Substitutions at a nanobody's interface with a DNA ligase

The binder covers a mixed surface on the ATP-dependent DNA ligase of Kibdelosporangium phytohabitans: hydrophobic strand residues, a short helical stretch and loops bearing acidic side chains.

Target: MVHSGSVDRPAFVLHDHRKPRPHFDLRLEEDGVLRSWAVPRGMPEQGENRLAVPVPDHDLDHLTYEDADKSIADIGWWEEHDRTERRMLFTLHGRQGAVRYALIHTGPDWLLRRTRQQP

Starting nanobody: QVQLVETGGGLVQAGGSLRLSCAASGRTSDILTMAWFRQAPGTEREFVALIILDIKTFYADSVKGRFVISRDNDKNMAYLQMNSLKSEDTAIYYCGALKPGRYSLVPTPSEVHYWGQGTQVTVSS

Predicted complex (target, then binder):
Amino acid sequence: MVHSGSVDRPAFVLHDHRKPRPHFDLRLEEDGVLRSWAVPRGMPEQGENRLAVPVPDHDLDHLTYEDADKSIADIGWWEEHDRTERRMLFTLHGRQGAVRYALIHTGPDWLLRRTRQQP
Amino acid sequence: QVQLVETGGGLVQAGGSLRLSCAASGRTSDILTMAWFRQAPGTEREFVALIILDIKTFYADSVKGRFVISRDNDKNMAYLQMNSLKSEDTAIYYCGALKPGRYSLVPTPSEVHYWGQGTQVTVSS
């Protein structure tokens, strides 16, 4: 039979959230919680920068949470490649494959960029 | 419209191992979380383990370190590897697919949308 293929990996979820106004929430599991950013215009396309607004952490049970105003747009696991005080480079492994991003801390808010160099 | 079928149950000596399989068929593409529950005579179904996709696992304290849940989403299969079995592990084991939306990481039976028929595991002393 198939040997265990599951590896406990840090998870991510992208929520499509309709209140108070339509936006997306990117949530990355780290240190037992979901570190979260609102991404009002949705995930960036190649080369784009999108505003990312840090919001409070969520407990891990939020990973699969849905209701009438919040649905899962994408879910999977993520991996960090590099991190400095101002920047984290990472890959999301979602339903349609792997996409590499950067979160860049530019002041009170962040930028989320889909990098041109992809895995 | 999802059907779940468990296989792999049986009689095993204490300290031994068994591997349970759960085959899912039907509209399986939206199943995020699969779980195993078990029920001993005179008790309610109790949570054993769950797996989200094939990446995040959670276990009841009573089985942690001894049981391993896994999943092959391409084959629509979930597995429970049971090691170091004890007589208190004797139960009917049920595979479940959790409802979309709201559930805890220690789900209750009411949070299960689809159940399998169950497979008996008997651990002899």
């Amino acid at each position: 039979m198939v040997h265990s293929g599951s590896v406990d990996r840090p998870a991510f979820v992208l929520h499509d959230h309709r209140k108070p106004r339509p936006h997306f929430d990117l949530r990355l599991e780290e240190d037992g919680v979901l570190r979260s950013w609102a991404v009002p215009r949705g995930m960036p396309e190649q080369g784009e920068n999108r505003l990312a607004v840090p919001v409070p952490d969520h407990d891990l049970d939020h990973l699969t949470y849905e209701d009438a105003d919040k649905s899962i747009a994408d879910i999977g696991w993520w991996e960090e490649h590099d991190r400095t005080e101002r920047r984290m480079l990472f890959t999301l492994h979602g339903r349609q494959g792997a996409v590499r991003y950067a979160l860049i801390h530019t002041g009170p808010d962040w930028l989320l960029r889909r990098t041109r160099q992809q895995p | 419209q999802v059907q779940l079928v468990e296989t792999g149950g049986g009689l095993v000596q204490a300290g031994g191992s068994l591997r349970l399989s759960c085959a899912a068929s039907g509209r399986t593409s939206d199943i995020l979380t699969m779980a195993w529950f078990r029920q001993a005579p005179g008790t309610e179904r109790e949570f054993v383990a769950l797996i989200i996709l094939d990446i995040k696992t959670f276990y009841a304290d009573s089985v942690k370190g001894r049981f391993v849940i896994s999943r092959d989403n391409d084959k629509n299969m979930a597995y429970l590897q049971m090691n170091s079995l004890k007589s208190e592990d004797t139960a009917i084991y049920y595979c479940g697919a959790l409802k979309p939306g709201r559930y805890s990481l220690v789900p209750t039976p009411s949070e299960v949308h689809y159940w399998g028929q169950g497979t008996q595991v008997t651990v002899s002393s």

Every structure and outcome here is predicted, with no binding measurements involved. Numbering runs sequentially along each chain. Each round alters the parent, the best design so far. Substituted residues belong to the binder, and the partners they touch to the target.

Q: In CDR2, Leu53 rests on target Ile75, while CDR3's Gly101 grazes Thr64, Tyr65 and Glu66. What does L53E+G101F do?

A: It scores far below the parent, with no reliable pose. Charge against a hydrophobic partner, or bulk replacing glycine, could be responsible.

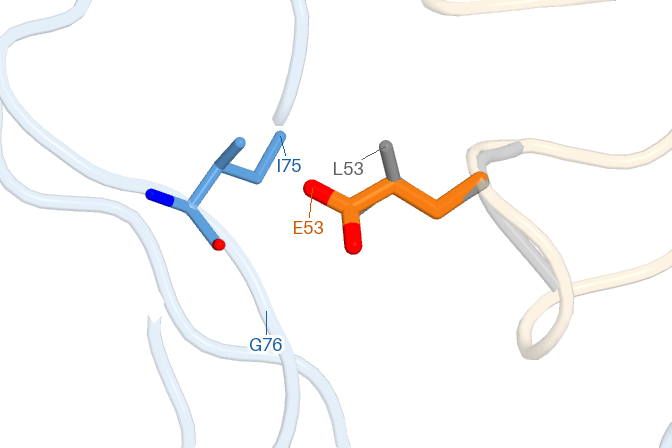
L53E overlaid on the parent's pose near Ile75 and Gly76, with the old side chain gray, the new orange and target residues blue. Each close-up shows one of several predicted models, with close polar atoms joined by dashes; the text goes by what most predictions agree on, which may be fewer bonds.

Q: CDR2's Ile55 bonds backbone to backbone with Arg9 and lies against Ala11, Gly76 and Trp77. Its neighbor Lys56 forms salt bridges with Asp8 and Glu29 and bonds to Arg9's backbone. How does I55L+K56R fare?

A: Predicted binding is much worse. The pose shifts, losing the Arg9 hydrogen bonds and Asp8 bridge, which suggests that shape matters even when chemistry is conserved.

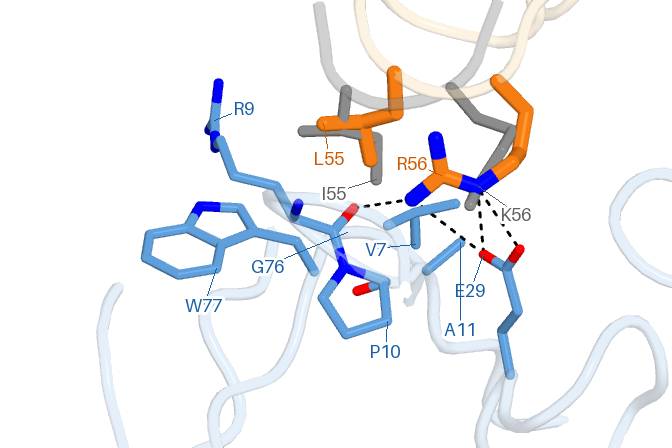
I55L+K56R beside target Arg9, Glu29 and Trp77.

Q: What about L53F+I55M, at the residues covering target Ile75 and Trp77?

A: It underperforms badly in silico and cannot be placed confidently. Larger or longer hydrophobic side chains may not fit.

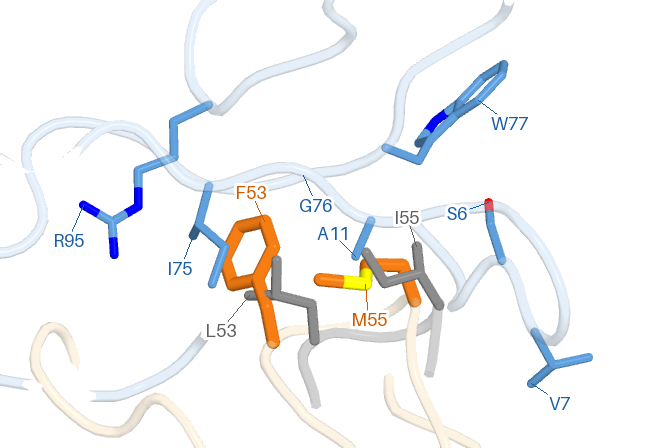
L53F+I55M near target Ile75 and Trp77.

Q: K56N+P100R+G101Q changes the bridging lysine and CDR3 residues that brush Glu66. What follows?

A: Binding becomes far less likely, by the model. No dependable pose emerges, and removing the lysine's charge is one possible cause.

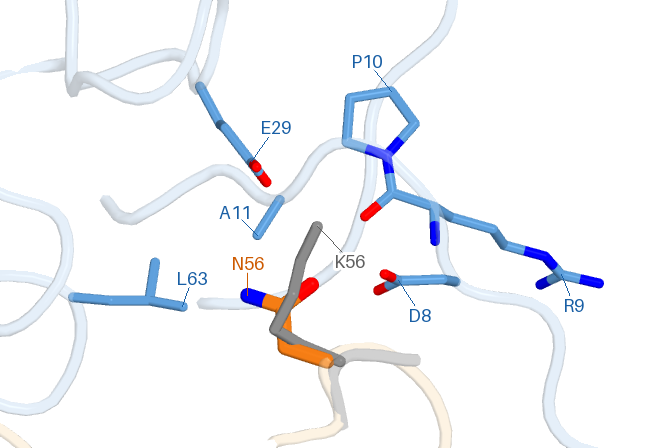
K56N overlaid on the parent's pose near target Asp8 and Glu29.

Q: How does K56S+G101T compare, replacing that lysine and the glycine near Thr64?

A: It scores below the parent. In a different pose, Ser56 hydrogen-bonds to Glu29 and Arg9's backbone, while Thr101 has no lasting contact. Neutral bonds may not make up for salt bridges.

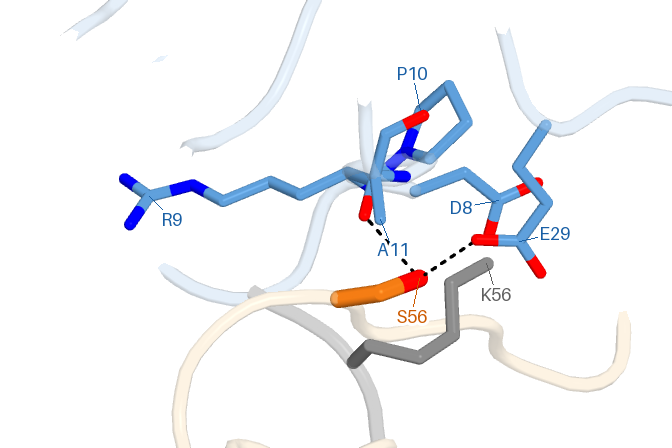
K56S with target Asp8, Arg9 and Glu29.

Q: CDR1's Leu32 skims Ile72, Ile75 and Arg95, and CDR3's Tyr103 packs against and hydrogen-bonds to Thr64. What of L32R+G101Y+Y103R, which also replaces the glycine?

A: The modelled interface deteriorates sharply. Without a trustworthy pose, contacts cannot show why.

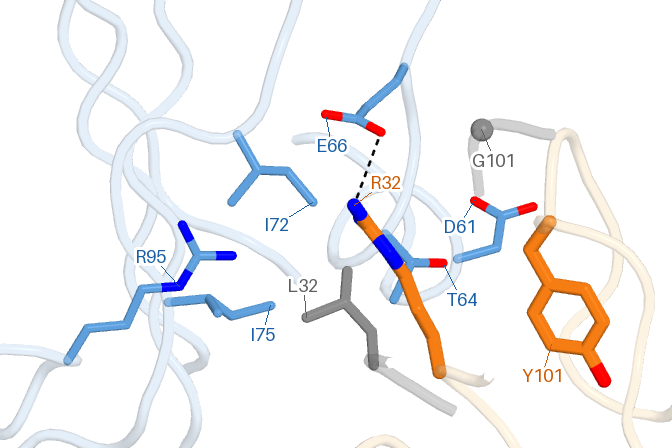
L32R+G101Y near target Thr64, Ile75 and Arg95.

Q: CDR3's Arg102 lightly touches Tyr65 and Glu66, as does Gly101, while Ile55 meets Trp77. What does I55F+G101D+R102Y bring?

A: It falls far below the parent. The pose shifts, and Phe55 retains packing but lacks the Arg9 backbone bond. Tyr102 finds no stable partner, and Asp101 may be repelled by Glu66.

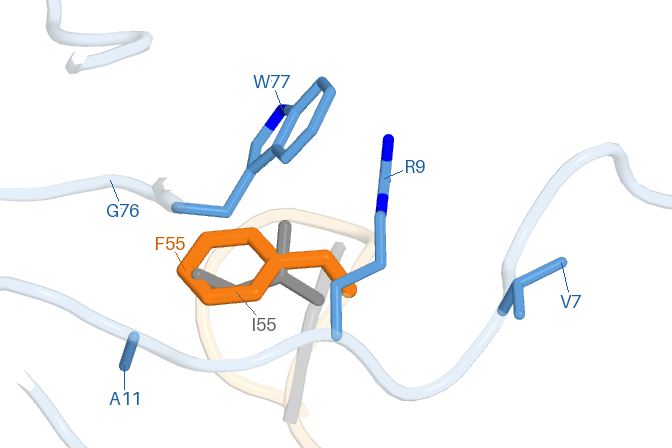
I55F beside target Arg9, Ala11 and Trp77.

Q: CDR3's Leu105 sits on the helical Leu60 and Asp61, and Lys56 bridges Asp8 and Glu29. What happens with K56R+L105R?

A: The variant is predicted to bind worse. Arg56 keeps only the Glu29 bridge and Arg105 hardly reaches Asp61, so either loss could contribute.

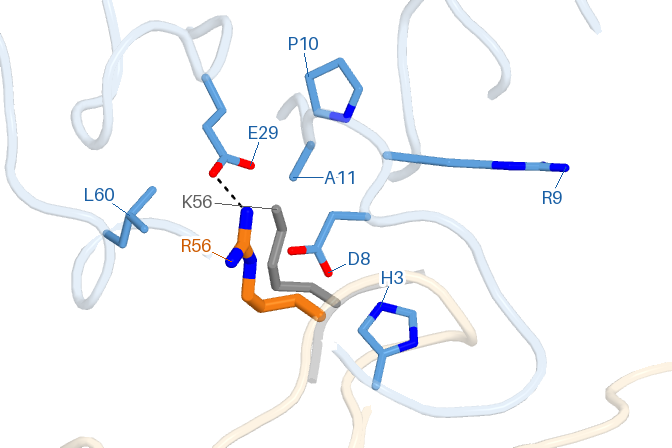
K56R with target Asp8, Arg9 and Glu29.

Q: CDR2's Ile52 leans on Thr64. How does I52L+L53I+I55P do, also altering the residues on Ile75 and Trp77?

A: It underperforms heavily in silico, with no convincing pose. Proline lacks an amide hydrogen and could disrupt backbone pairing with Arg9, though its effect is not isolated.

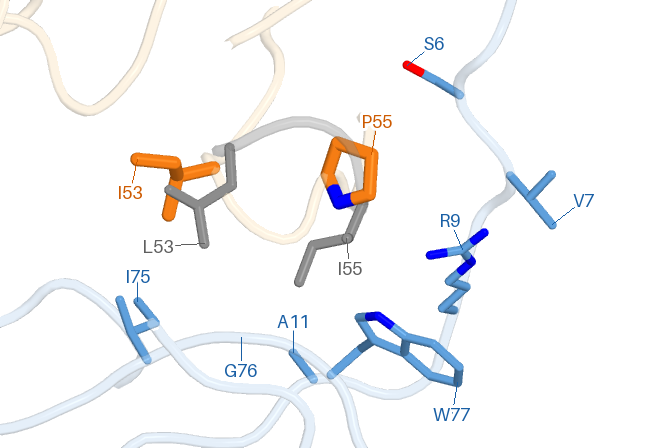
L53I+I55P overlaid on the parent's pose near target Arg9 and Ile75.

Q: And R102L+L105I, at the residues by target Tyr65 and Leu60?

A: The modelled interface deteriorates. The pose moves, bringing binder Lys64 against target His3. Ile105 touches Asp61 but loses Leu60, perhaps because it branches too near the backbone.

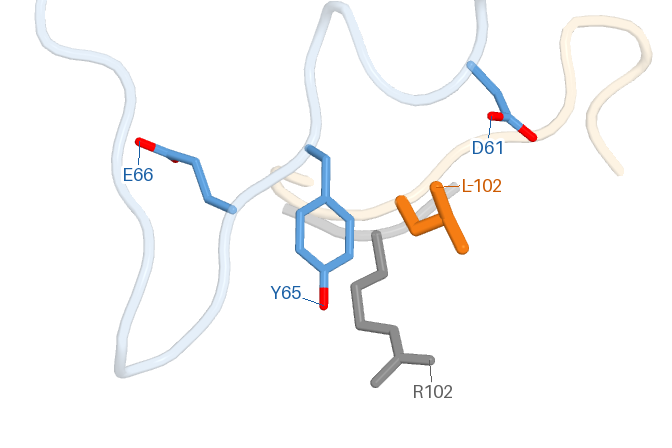
R102L near target Tyr65 and Glu66.

Q: What does I52T+L53V+I55L do to the residues facing Thr64, Ile75 and Trp77?

A: The result scores far below the parent, and its placement is uncertain. Smaller side chains at 52 and 53 may leave hydrophobic packing incomplete.

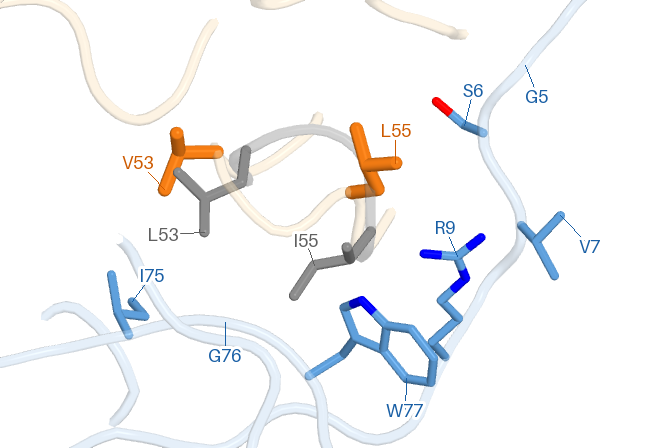
L53V+I55L overlaid on the parent's pose near target Ile75 and Trp77.

Q: CDR2's Thr57 just reaches Asp8, and CDR3's Val106 has no regular partner. How does T57S+V106T fare?

A: It outperforms the parent in silico and replaces it. Ser57 hydrogen-bonds to Asp8 through both backbone and side chain, while Thr106 remains unengaged. Serine is the likelier contributor, although neither is tested alone.

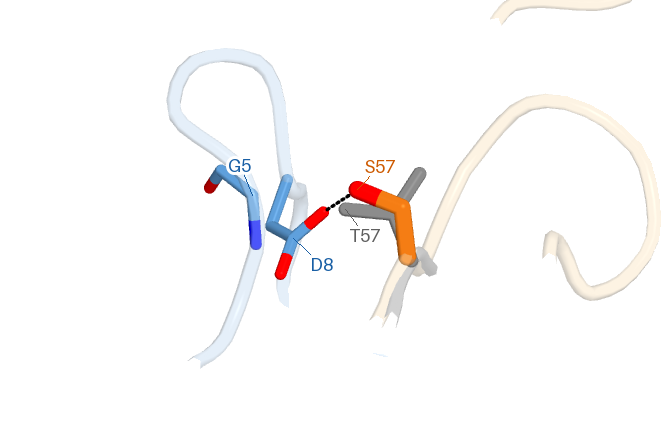
T57S beside target Gly5 and Asp8.

Q: CDR1's Thr33 grazes Thr64, and Pro100 brushes Glu66. What comes of T33S+P100K?

A: Predicted binding improves, and both substitutions carry forward. Ser33 still only grazes Thr64, while Lys100 lies against Glu66 and Ile72, near the like-charged Arg95. Binder Ile52 gains Leu63 and Gly101 makes a backbone bond with Thr64, suggesting closer seating.

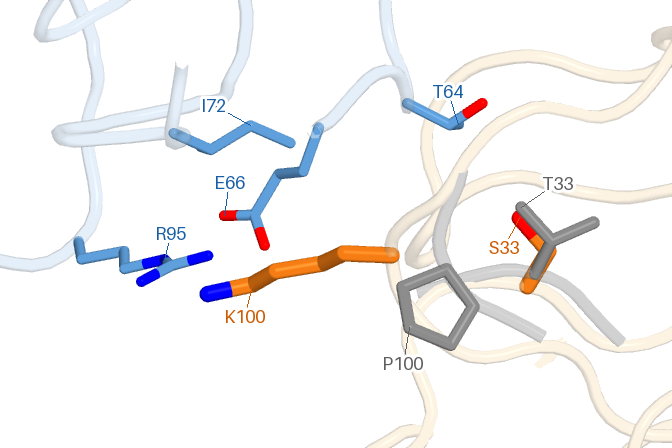
T33S+P100K with target Thr64, Glu66, Ile72 and Arg95.

Q: CDR3's Thr108 and Ser110 make no sustained target contact. What does T108P+S110D do?

A: It scores about level with the parent, which stays. The new residues do not engage the target either.

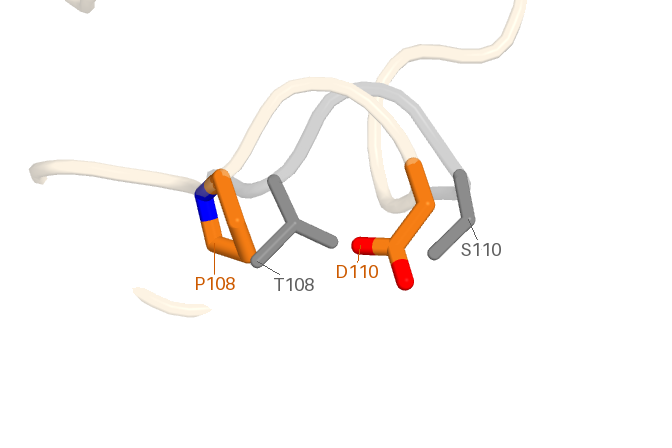
T108P+S110D, with no target residue close enough to draw.

Q: Tyr103 rests on Thr64, and Leu105 on Leu60 and Asp61. What about Y103R+L105R?

A: By the model, it is much less likely to bind. Arg105 gains a salt bridge and hydrogen bond with Asp61, but Arg103 makes only glancing contact and Ile52 loses Leu63. Lost packing apparently outweighs the charge pairing.

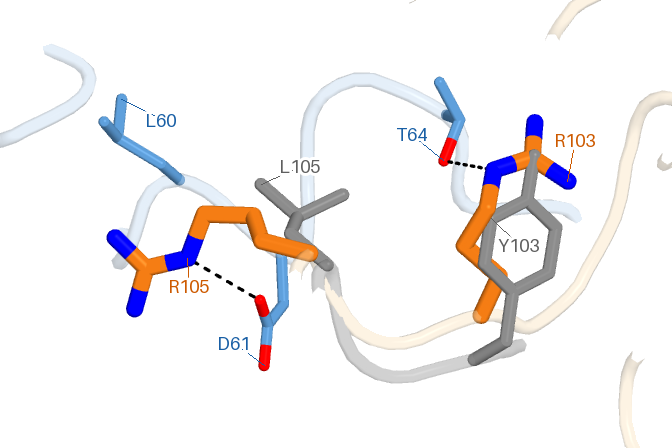
Y103R+L105R near target Leu60, Asp61 and Thr64.

Q: Arg102 now lies against Tyr65. How does R102V+Y103W+L105V do, changing it along with those helix-facing residues?

A: It scores far below the parent. Val102 and Val105 make backbone bonds to Thr64 and Asp61 respectively, and Lys100 bridges to Glu66. However, Trp103 packs against Tyr65 instead of Thr64 and Val105 misses Leu60, which may cost more.

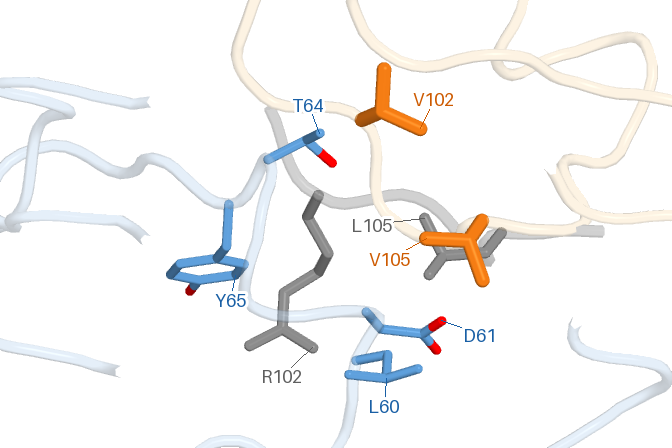
R102V+L105V with target Leu60, Asp61, Thr64 and Tyr65.

Q: Lys100 touches Glu66 and Ile72 near Arg95. What follows from K100P+T108P+S110D, which restores proline and repeats the noncontacting pair?

A: The modelled interface improves, and all three are kept. Pro100 holds the same packing, and Gly101 adds a backbone bond with Glu66. Since the pair alone changes little, the gain probably comes from K100P, which removes a like charge near Arg95 and may stiffen the loop.

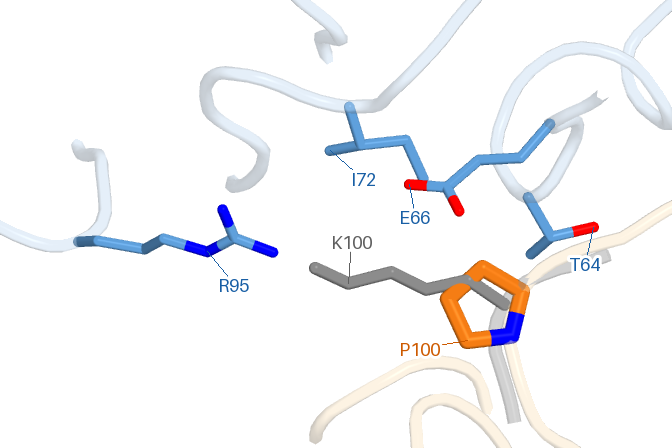
K100P beside target Glu66, Ile72 and Arg95.

Q: Lys56 engages Asp8, Arg9 and Glu29, and Gly101 pairs with the backbone of Thr64 and Glu66. What does K56Q+G101T do?

A: It is predicted to bind far worse, with no reliable pose. Lost charge, crowding at the glycine, or both could explain this.

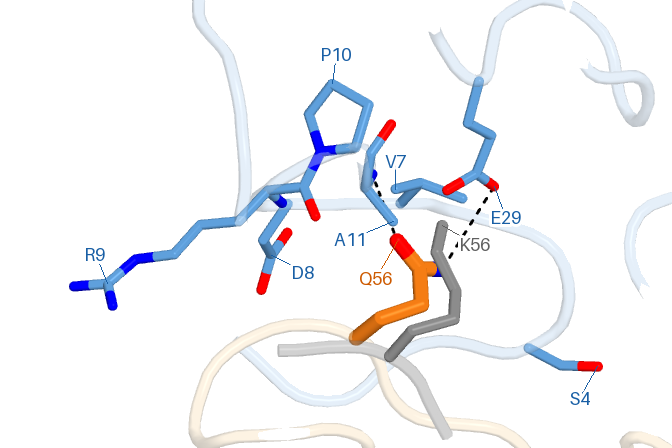
K56Q near target Asp8, Arg9 and Glu29.

The best design comes from round 17 and carries T33S+T57S+V106T+T108P+S110D. It scores far above the start, with a confidently predicted interface.

Final nanobody: QVQLVETGGGLVQAGGSLRLSCAASGRTSDILSMAWFRQAPGTEREFVALIILDIKSFYADSVKGRFVISRDNDKNMAYLQMNSLKSEDTAIYYCGALKPGRYSLTPPPDEVHYWGQGTQVTVSS

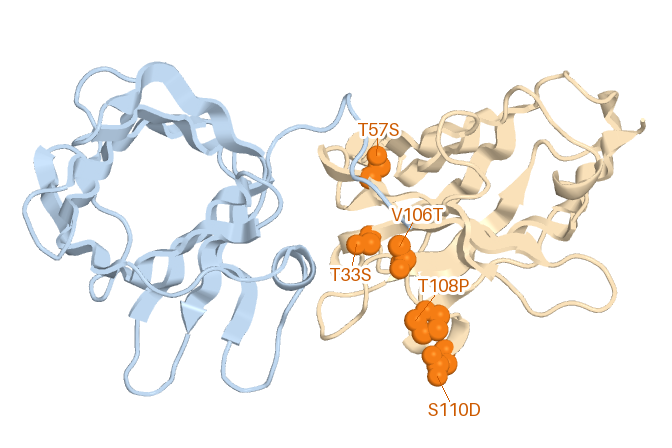
The final complex, with the target pale blue, the binder pale orange and side chains that differ from the start as orange spheres.

The predictions favor a CDR2 with closely fitting aliphatic side chains: Ile52 on target Leu63 and Thr64, Leu53 on Ile75, and Ile55 on Gly76 and Trp77, its backbone paired with Arg9. Beside these, they favor lysine at 56 for Glu29 and a small hydroxyl side chain at 57 for Asp8. Binder Leu32 and Phe58 add hydrophobic packing.

In CDR3, they favor proline at 100 against Glu66 and Ile72, glycine at 101 for close backbone pairing, and Arg102, Tyr103 and Leu105 covering target Tyr65, Thr64 and Leu60 respectively. Although substitutions come in groups and individual blame is uncertain, the predictions argue against reshaping CDR2's hydrophobic residues, replacing Lys56, enlarging Gly101, placing positive charge near target Arg95, or trading helix packing for extra polar bonds.